A lysine projects from a helix of the target, a bacterial transglycosylase SLT domain-containing protein, into a site otherwise built largely from loops. An 89-residue minibinder meets this site with three β-strands.

Target sequence: MLRPQRALVPVFFALISLDLSAQQVSDISPHLRQALKQAIAEASSFSDRFDAEVWLIDMSGRIAHMVSDKLERIQILRAAHAHATAHKLPVDVVLGLIETESHFNRFALSGAGAQGLMQIMPFWKLEIGRPMDNLIDIDTNIRYGCTILKHYLNRENGDMVKALARYNGSRGKTIYPNKVLTNRSRYQ

Starting binder: MKKYKFKFRIIKYSSGDKEYGNFILFLKDGDKKVGFYMVFPPEDLPKIEKLAEIIKTSPELQEKFKKKFGNPDAFFKFFQELVEEALKQ

The two are predicted to dock like this:
Amino acid sequence: MLRPQRALVPVFFALISLDLSAQQVSDISPHLRQALKQAIAEASSFSDRFDAEVWLIDMSGRIAHMVSDKLERIQILRAAHAHATAHKLPVDVVLGLIETESHFNRFALSGAGAQGLMQIMPFWKLEIGRPMDNLIDIDTNIRYGCTILKHYLNRENGDMVKALARYNGSRGKTIYPNKVLTNRSRYQ
Amino acid sequence: MKKYKFKFRIIKYSSGDKEYGNFILFLKDGDKKVGFYMVFPPEDLPKIEKLAEIIKTSPELQEKFKKKFGNPDAFFKFFQELVEEALKQ
């Protein structure tokens, strides 16, 4: 069997995390403030822009102890709401899952190679995505996690406890599902 | 005093006959964190591992990266040049 051609040469993504937290209160540019307002206005998973703003402000406050950067909090929350809604998943469950898996640390890496907010194993890129997908990217990671959870929810005929057990590989046990559902309550 | 630290992970993964790797590099300078995410086929692994070791053990290269902290375009251009040189070997 011939080895793969170098036409599959590595694709380079650069992920830069600038620390804006130390300067955020005194140093928010008019451009950044405008971008935040536009992101809220374009939150298509919400039925009302006022409801979106209230929800985002509320949830941002609830995760501030885990994520100090305000823009990062909004990015995570918008992605979670959008992808959970698109897959007809309860948003509070997805937020509870993110807390359980990574404590909202977008740079989380497990010993087994699980990556990012929802602790995605990279083999999923070969199953439901593309090899070059960046699993540290907020939107991409949450999209994968919601897709995977929805897949398991369908396999379990809507039983979220059983689906969560499959998500972390503990089928037939309730320790992990109970942890997620306990963390879920913080987002209700 | 600021503390400069490199951390990296190289993660190989496969499904069927398809094989790929990730190079994930975190650069920490005090409170700032710069992340780098790269996908590569397994035949490039020895070259990428060698580059990671050179970056980790070269004070001169570490200072060149540190001088580019806060300038993401220059940081990525410099890193990309190093990768391109490593892959030519």
């Amino acid at each position: 069997m011939l080895r793969p051609q170098r036409a599959l040469v590595p694709v380079f993504f650069a992920l830069i995390s600038l620390d804006l937290s130390a300067q955020q209160v005194s140093d928010i540019s008019p451009h950044l403030r405008q971008a935040l307002k536009q992101a809220i206005a374009e939150a298509s998973s919400f039925s009302d822009r006022f409801d979106a703003e209230v929800w985002l402000i509320d949830m941002s406050g609830r995760i501030a102890h885990m994520v100090s950067d305000k823009l990062e909090r909004i990015q995570i929350l918008r992605a979670a709401h959008a992808h959970a809604t698109a897959h007809k998943l309860p948003v509070d469950v997805v937020l509870g899952l993110i807390e359980t898996e990574s404590h909202f640390n977008r740079f989380a890496l497990s010993g087994a190679g699980a990556q990012g907010l929802m602790q995605i194993m990279p083999f999923w890129k070969l199953e439901i995505g593309r090899p070059m997908d960046n699993l540290i990217d907020i939107d991409t990671n949450i999209r994968y996690g919601c897709t995977i959870l929805k897949h398991y929810l369908n396999r379990e005929n809507g039983d979220m406890v059983k689906a969560l057990a499959r998500y972390n590989g503990s089928r037939g046990k309730t320790i992990y599902p109970n942890k997620v559902l306990t963390n879920r309550s913080r987002y209700q | 005093m600021k503390k400069y630290k490199f951390k990296f992970r190289i993660i190989k993964y496969s499904s069927g006959d398809k094989e790929y790797g990730n190079f994930i590099l975190f650069l920490k300078d005090g409170d700032k964190k710069v992340g780098f995410y790269m996908v590569f086929p397994p035949e490039d692994l020895p070259k990428i591992e060698k580059l990671a070791e050179i970056i980790k053990t070269s004070p001169e290269l570490q200072e060149k990266f540190k001088k580019k902290f806060g300038n993401p375009d220059a940081f990525f251009k410099f890193f990309q040049e190093l990768v391109e040189e490593a892959l030519k070997q």

That lysine is target K125, and it starts out hydrogen-bonded to binder Y13 and Y37. All structures and binding changes here are computed predictions, not observations. Each variant is compared with the working design, the best one up to that point.

## Y37L+D44E

According to the prediction, Y37L+D44E makes the binder far worse at holding the target. Binder Y37 hydrogen-bonds to target Q115 and K125, which leucine cannot do, while binder D44 forms a salt bridge with target R6. The variant cannot be placed reliably, so neither substitution can be blamed alone.

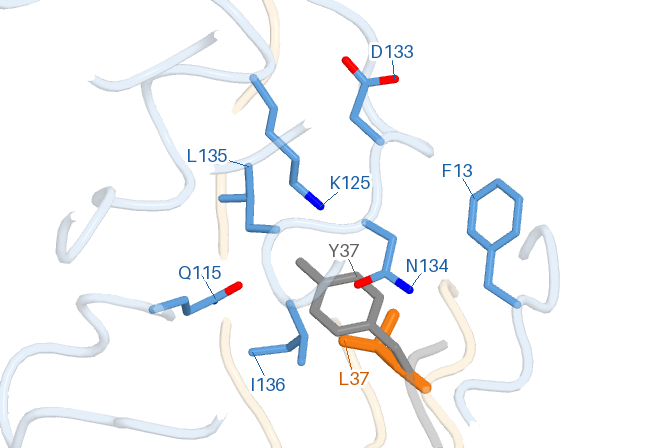
Y37L overlaid on the earlier pose, with the old side chain gray, the new one orange, and target residues, including Q115 and K125, blue. These views use one predicted model apiece and draw its polar contacts as dashes; only those that persist from model to model count as bonds in the text.

## K18L+M38Q

If I had to sum up the prediction for K18L+M38Q, it'd be "much worse". Binder K18 grazes target L126, and binder M38 rests against target F12. Polar glutamine may suit that ring poorly, but there is no trustworthy complex to check.

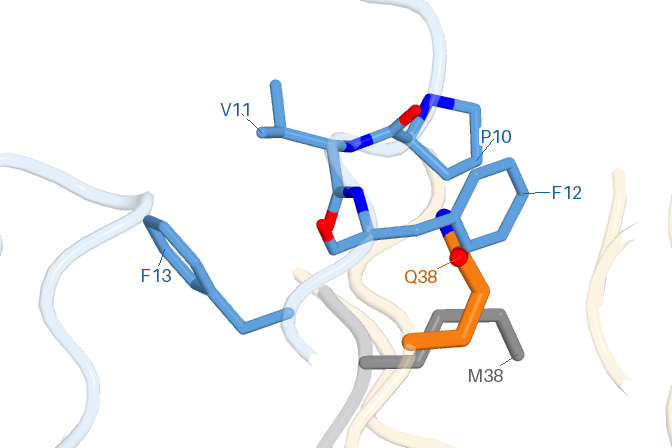
M38Q overlaid on the earlier pose, with target V11, F12 and F13.

## F26I

Were the binder to take on F26I, the expected result would be an improvement in binding. On the second strand, phenylalanine lies against target F107 and L109, whereas isoleucine keeps only F107. The contacts do not explain the gain, though β-branched residues generally suit strands. This variant becomes the working design.

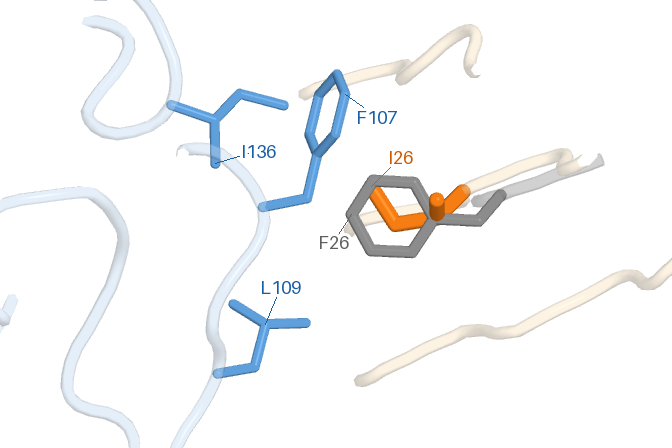
F26I with target F107, L109 and I136.

## G35L+V39L

Where G35L+V39L is made, predicted affinity falls steeply. Binder G35 skims target F107 and I136, and binder V39 sits against target M132. Both substitutions add bulk to the third strand, so crowding is plausible, although the variant's placement is uncertain.

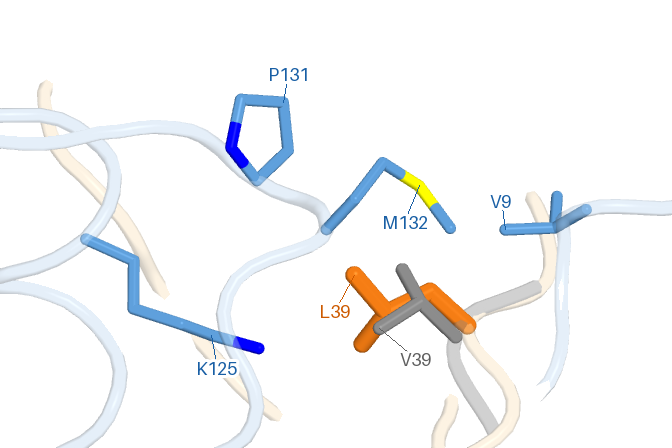
V39L overlaid on the earlier pose, with target K125, P131 and M132.

## D31S

Modelling D31S suggests essentially unchanged binding to the target. The binder shifts, but either residue in this loop only brushes target S68. The working design keeps D31.

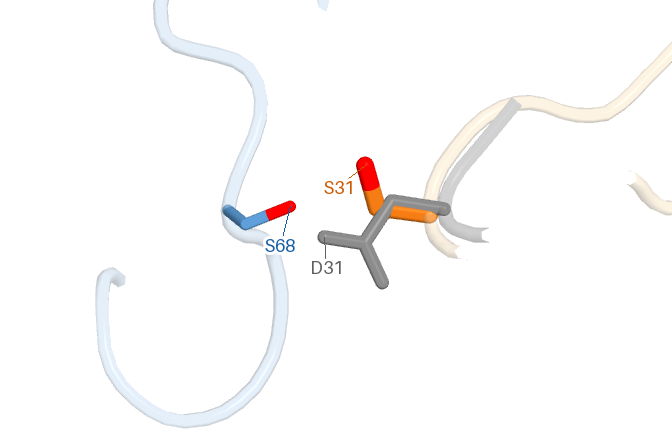
D31S with target S68.

## Y37V+P72A

According to the prediction, Y37V+P72A greatly weakens the binder's hold. Binder Y37 bonds to target Q115 and K125 and lies along target N134, L135 and I136, while binder P72 has no lasting contact. No dependable complex emerges. Both variants lacking Y37 fare badly, which implicates the tyrosine without isolating it.

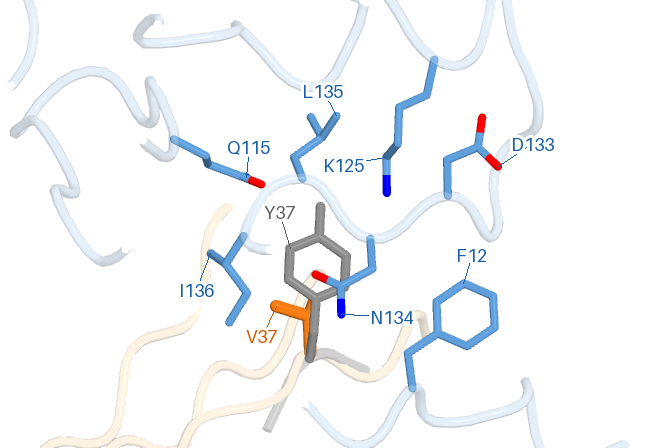
Y37V overlaid on the earlier pose, with target Q115, K125 and I136.

## Y13V

Summed up briefly, the forecast for Y13V is "far worse". On the first strand, tyrosine nestles among target P122, F123, K125 and L126, hydrogen-bonding to K125 and the backbone of target P131. Valine reaches only P122 and L126, and the binder moves. Because this substitution stands alone, the loss belongs to position 13, probably through the missing ring and hydroxyl.

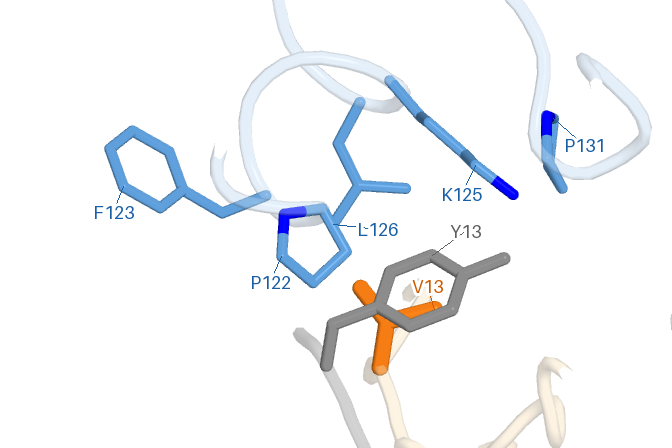
Y13V with target P122, F123, K125, L126 and P131.

## Y13K+F40L

Were the binder to adopt Y13K+F40L, we would expect a large loss of binding. Binder F40 only grazes target V9, whereas Y13K removes a well-connected ring and may bring a positive charge near target K125. Without a reliable structure, that repulsion remains an inference.

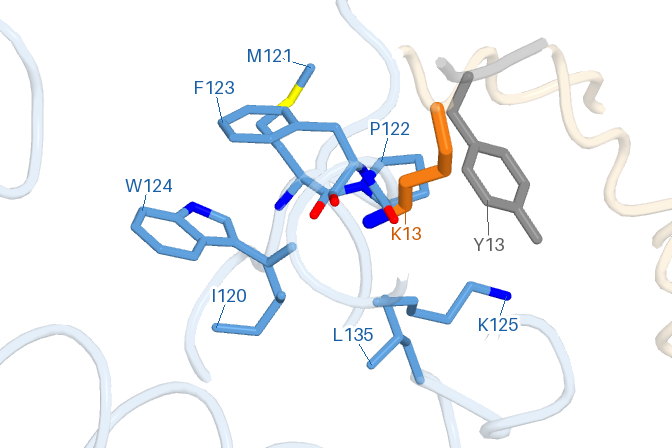
Y13K overlaid on the earlier pose, with target P122, F123 and K125.

## I11S+I26L+F36L

With I11S+I26L+F36L, computed affinity drops sharply. Beforehand, binder I11 covers target G113, binder I26 meets target F107, and binder F36 brushes target F12 and I136. The variant finds no convincing position, and the effects of its substitutions cannot be separated.

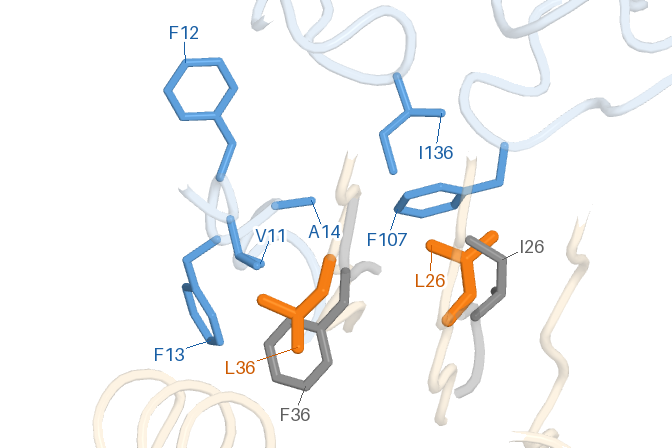
I26L+F36L overlaid on the earlier pose, with target F12, F107 and I136.

## N22D+F75I

Modelling N22D+F75I suggests better binding to the target. On the second strand, aspartate keeps asparagine's hydrogen bond to target Q115 and adds a salt bridge to target K125. Adding charge at nearly the same size is the likelier cause, since neither residue at binder position 75 steadily touches the target. Elsewhere, binder I11 gains contact with target P122, and binder Y13 loses its bond to target P131. Both substitutions enter the working design.

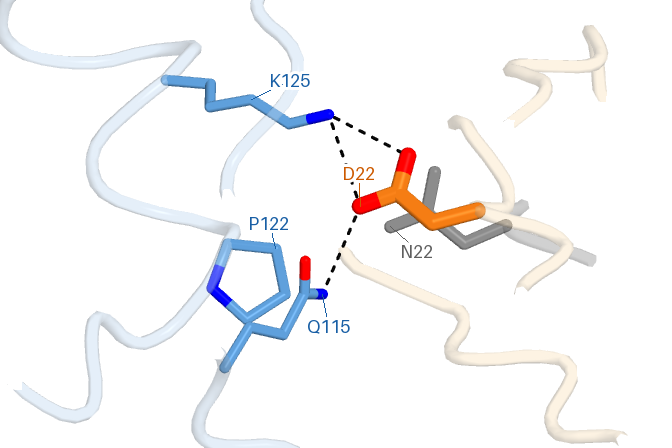
N22D with target Q115, P122 and K125.

## V39T+K88M

According to the prediction, V39T+K88M makes the binder better at holding the target. Threonine, shaped much like valine, stays against target P131 and M132 while adding hydrogen bonds to target K125 and the P131 backbone. Its hydroxyl may explain the gain, as binder position 88 makes no lasting contact, though the binder also shifts. Both are carried forward.

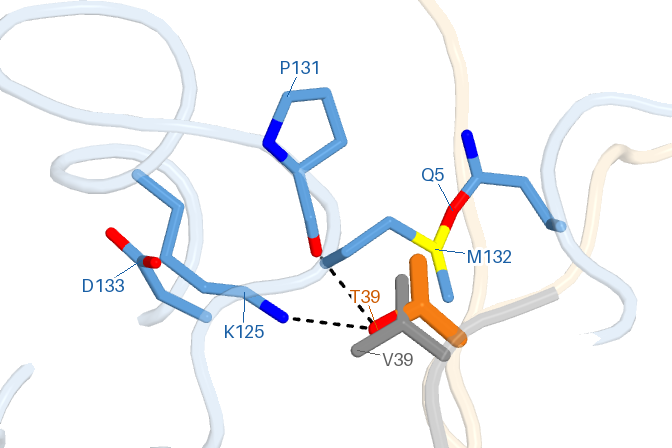
V39T, with the old binder overlaid on the new pose, beside target K125, P131 and M132.

## K18T+G35S

My summary of the prediction for K18T+G35S would be "much worse". Binder K18 now leans on target L126, a contact threonine loses. Serine at binder position 35 presses against target F107, and the pose changes. Either the shorter reach or the added bulk could be responsible.

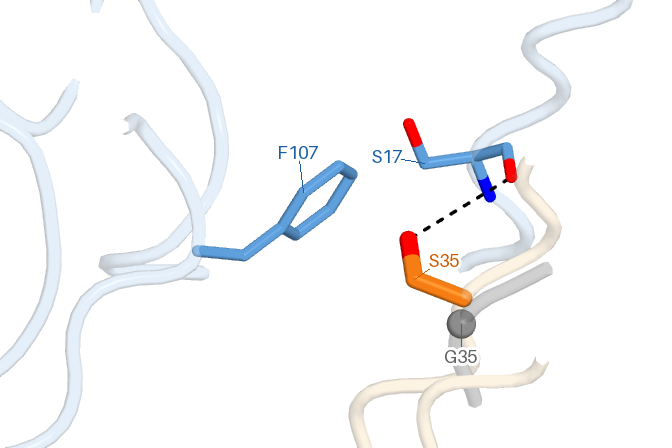
G35S, with the old binder overlaid on the new pose, beside target S17 and F107.

## F36A+I75F+F76Q

Were the binder to take on F36A+I75F+F76Q, predicted binding would improve. Binder position 36 grazes target I136 before and after, the restored F75 has no steady contact, and F76Q gives up a faint touch on target F12. The binder shifts, and its I24 leaves target Q115. These contacts offer no clear explanation. All three substitutions join the working design.

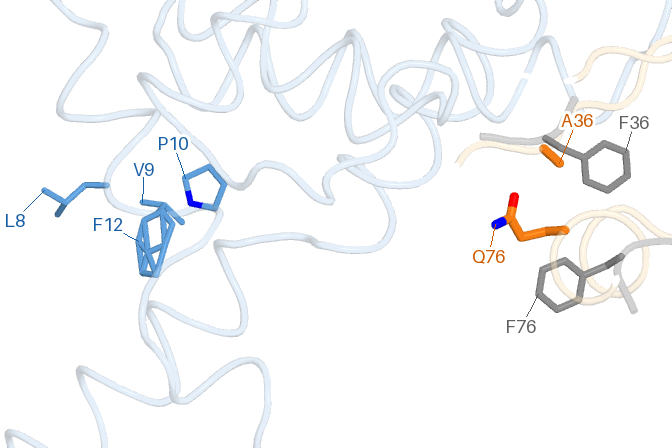
F36A+F76Q with target L8, V9, P10 and F12.

## I24S+I26L

Where I24S+I26L is made, modelled affinity falls a long way. Both isoleucines lie against target L109, and binder I26 also meets target F107. Serine scarcely reaches L109, and leucine holds neither. As the binder moves, its K33 loses target N105 and F107, while its P72 meets F107. The strand seems to lose its fit to this hydrophobic patch.

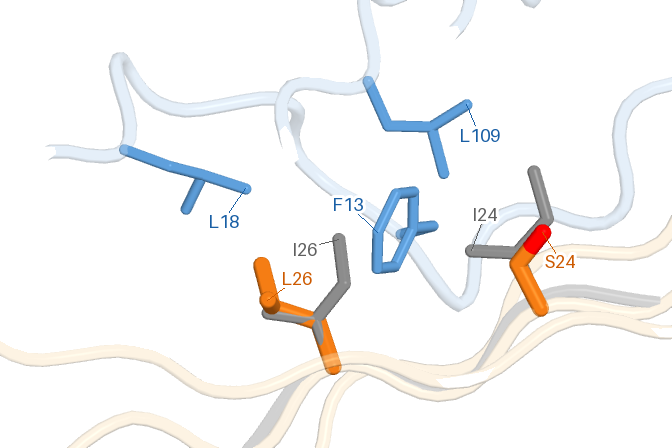
I24S+I26L, with the old binder overlaid on the new pose, beside target F13, L18 and L109.

## D22Y

Modelling D22Y suggests far poorer binding to the target. A bulky, neutral ring replaces the carboxylate that links target Q115 and K125, and no credible complex results. Lost charge and crowding are both plausible causes.

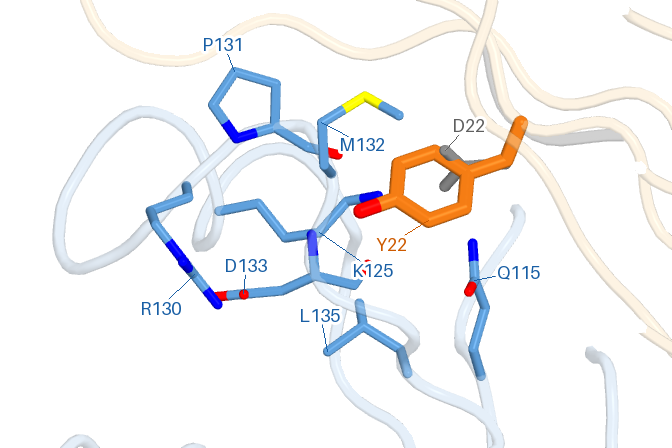
D22Y overlaid on the earlier pose, with target Q115, K125 and P131.

## D22Q+A36I

According to the prediction, D22Q+A36I leaves the binder much worse at holding the target. Glutamine keeps the hydrogen bond to target Q115 but loses the salt bridge to target K125. In the shifted pose, binder I36 brushes target A14, and binder I26 leaves target L109. This fits a preference for negative charge at position 22, although A36I may contribute.

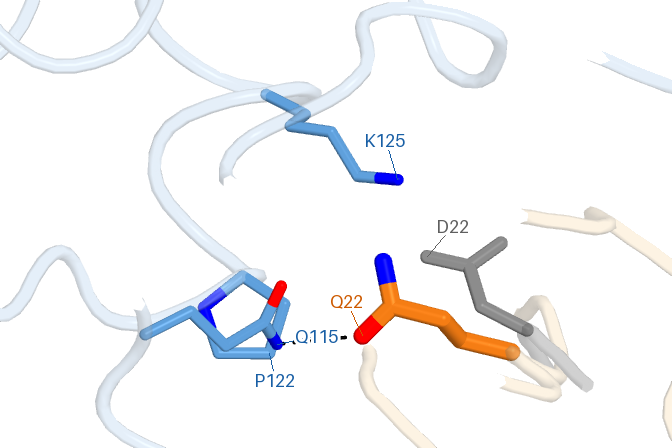
D22Q, with the old binder overlaid on the new pose, beside target Q115, P122 and K125.

## What the predictions favor

The best design carries N22D+F26I+F36A+V39T+F76Q+K88M and is predicted to bind far better than the start, with a confidently modelled interface.

Final binder: MKKYKFKFRIIKYSSGDKEYGDFILILKDGDKKVGAYMTFPPEDLPKIEKLAEIIKTSPELQEKFKKKFGNPDAFQKFFQELVEEALMQ

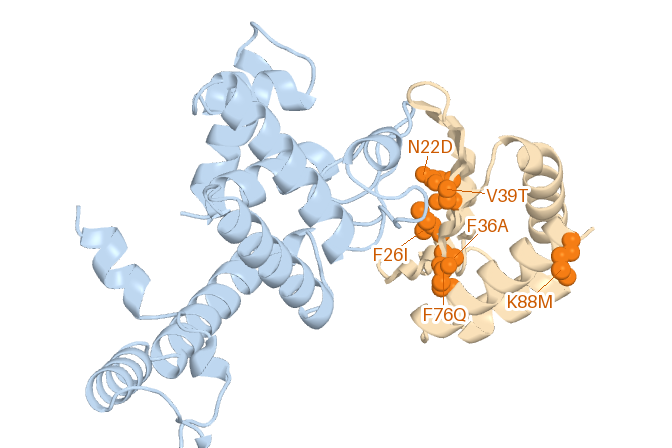
The final complex, with the target pale blue, the binder pale orange, and side chains that differ from the start as orange spheres.

The predictions favor surrounding target K125 with polar partners: tyrosines at binder positions 13 and 37, aspartate at 22 and threonine at 39. Binder D22 and Y37 also bond to target Q115, and the tyrosine rings add broad contact. Nearby, the hydrophobic patch of target F107 and L109 appears to suit isoleucines at binder positions 24 and 26.

The clearest things to avoid, each tested alone, are shrinking binder Y13 to valine and replacing D22 with tyrosine. Combined substitutions also argue, less directly, against removing binder Y37, enlarging G35, replacing K18 or putting leucine at 26.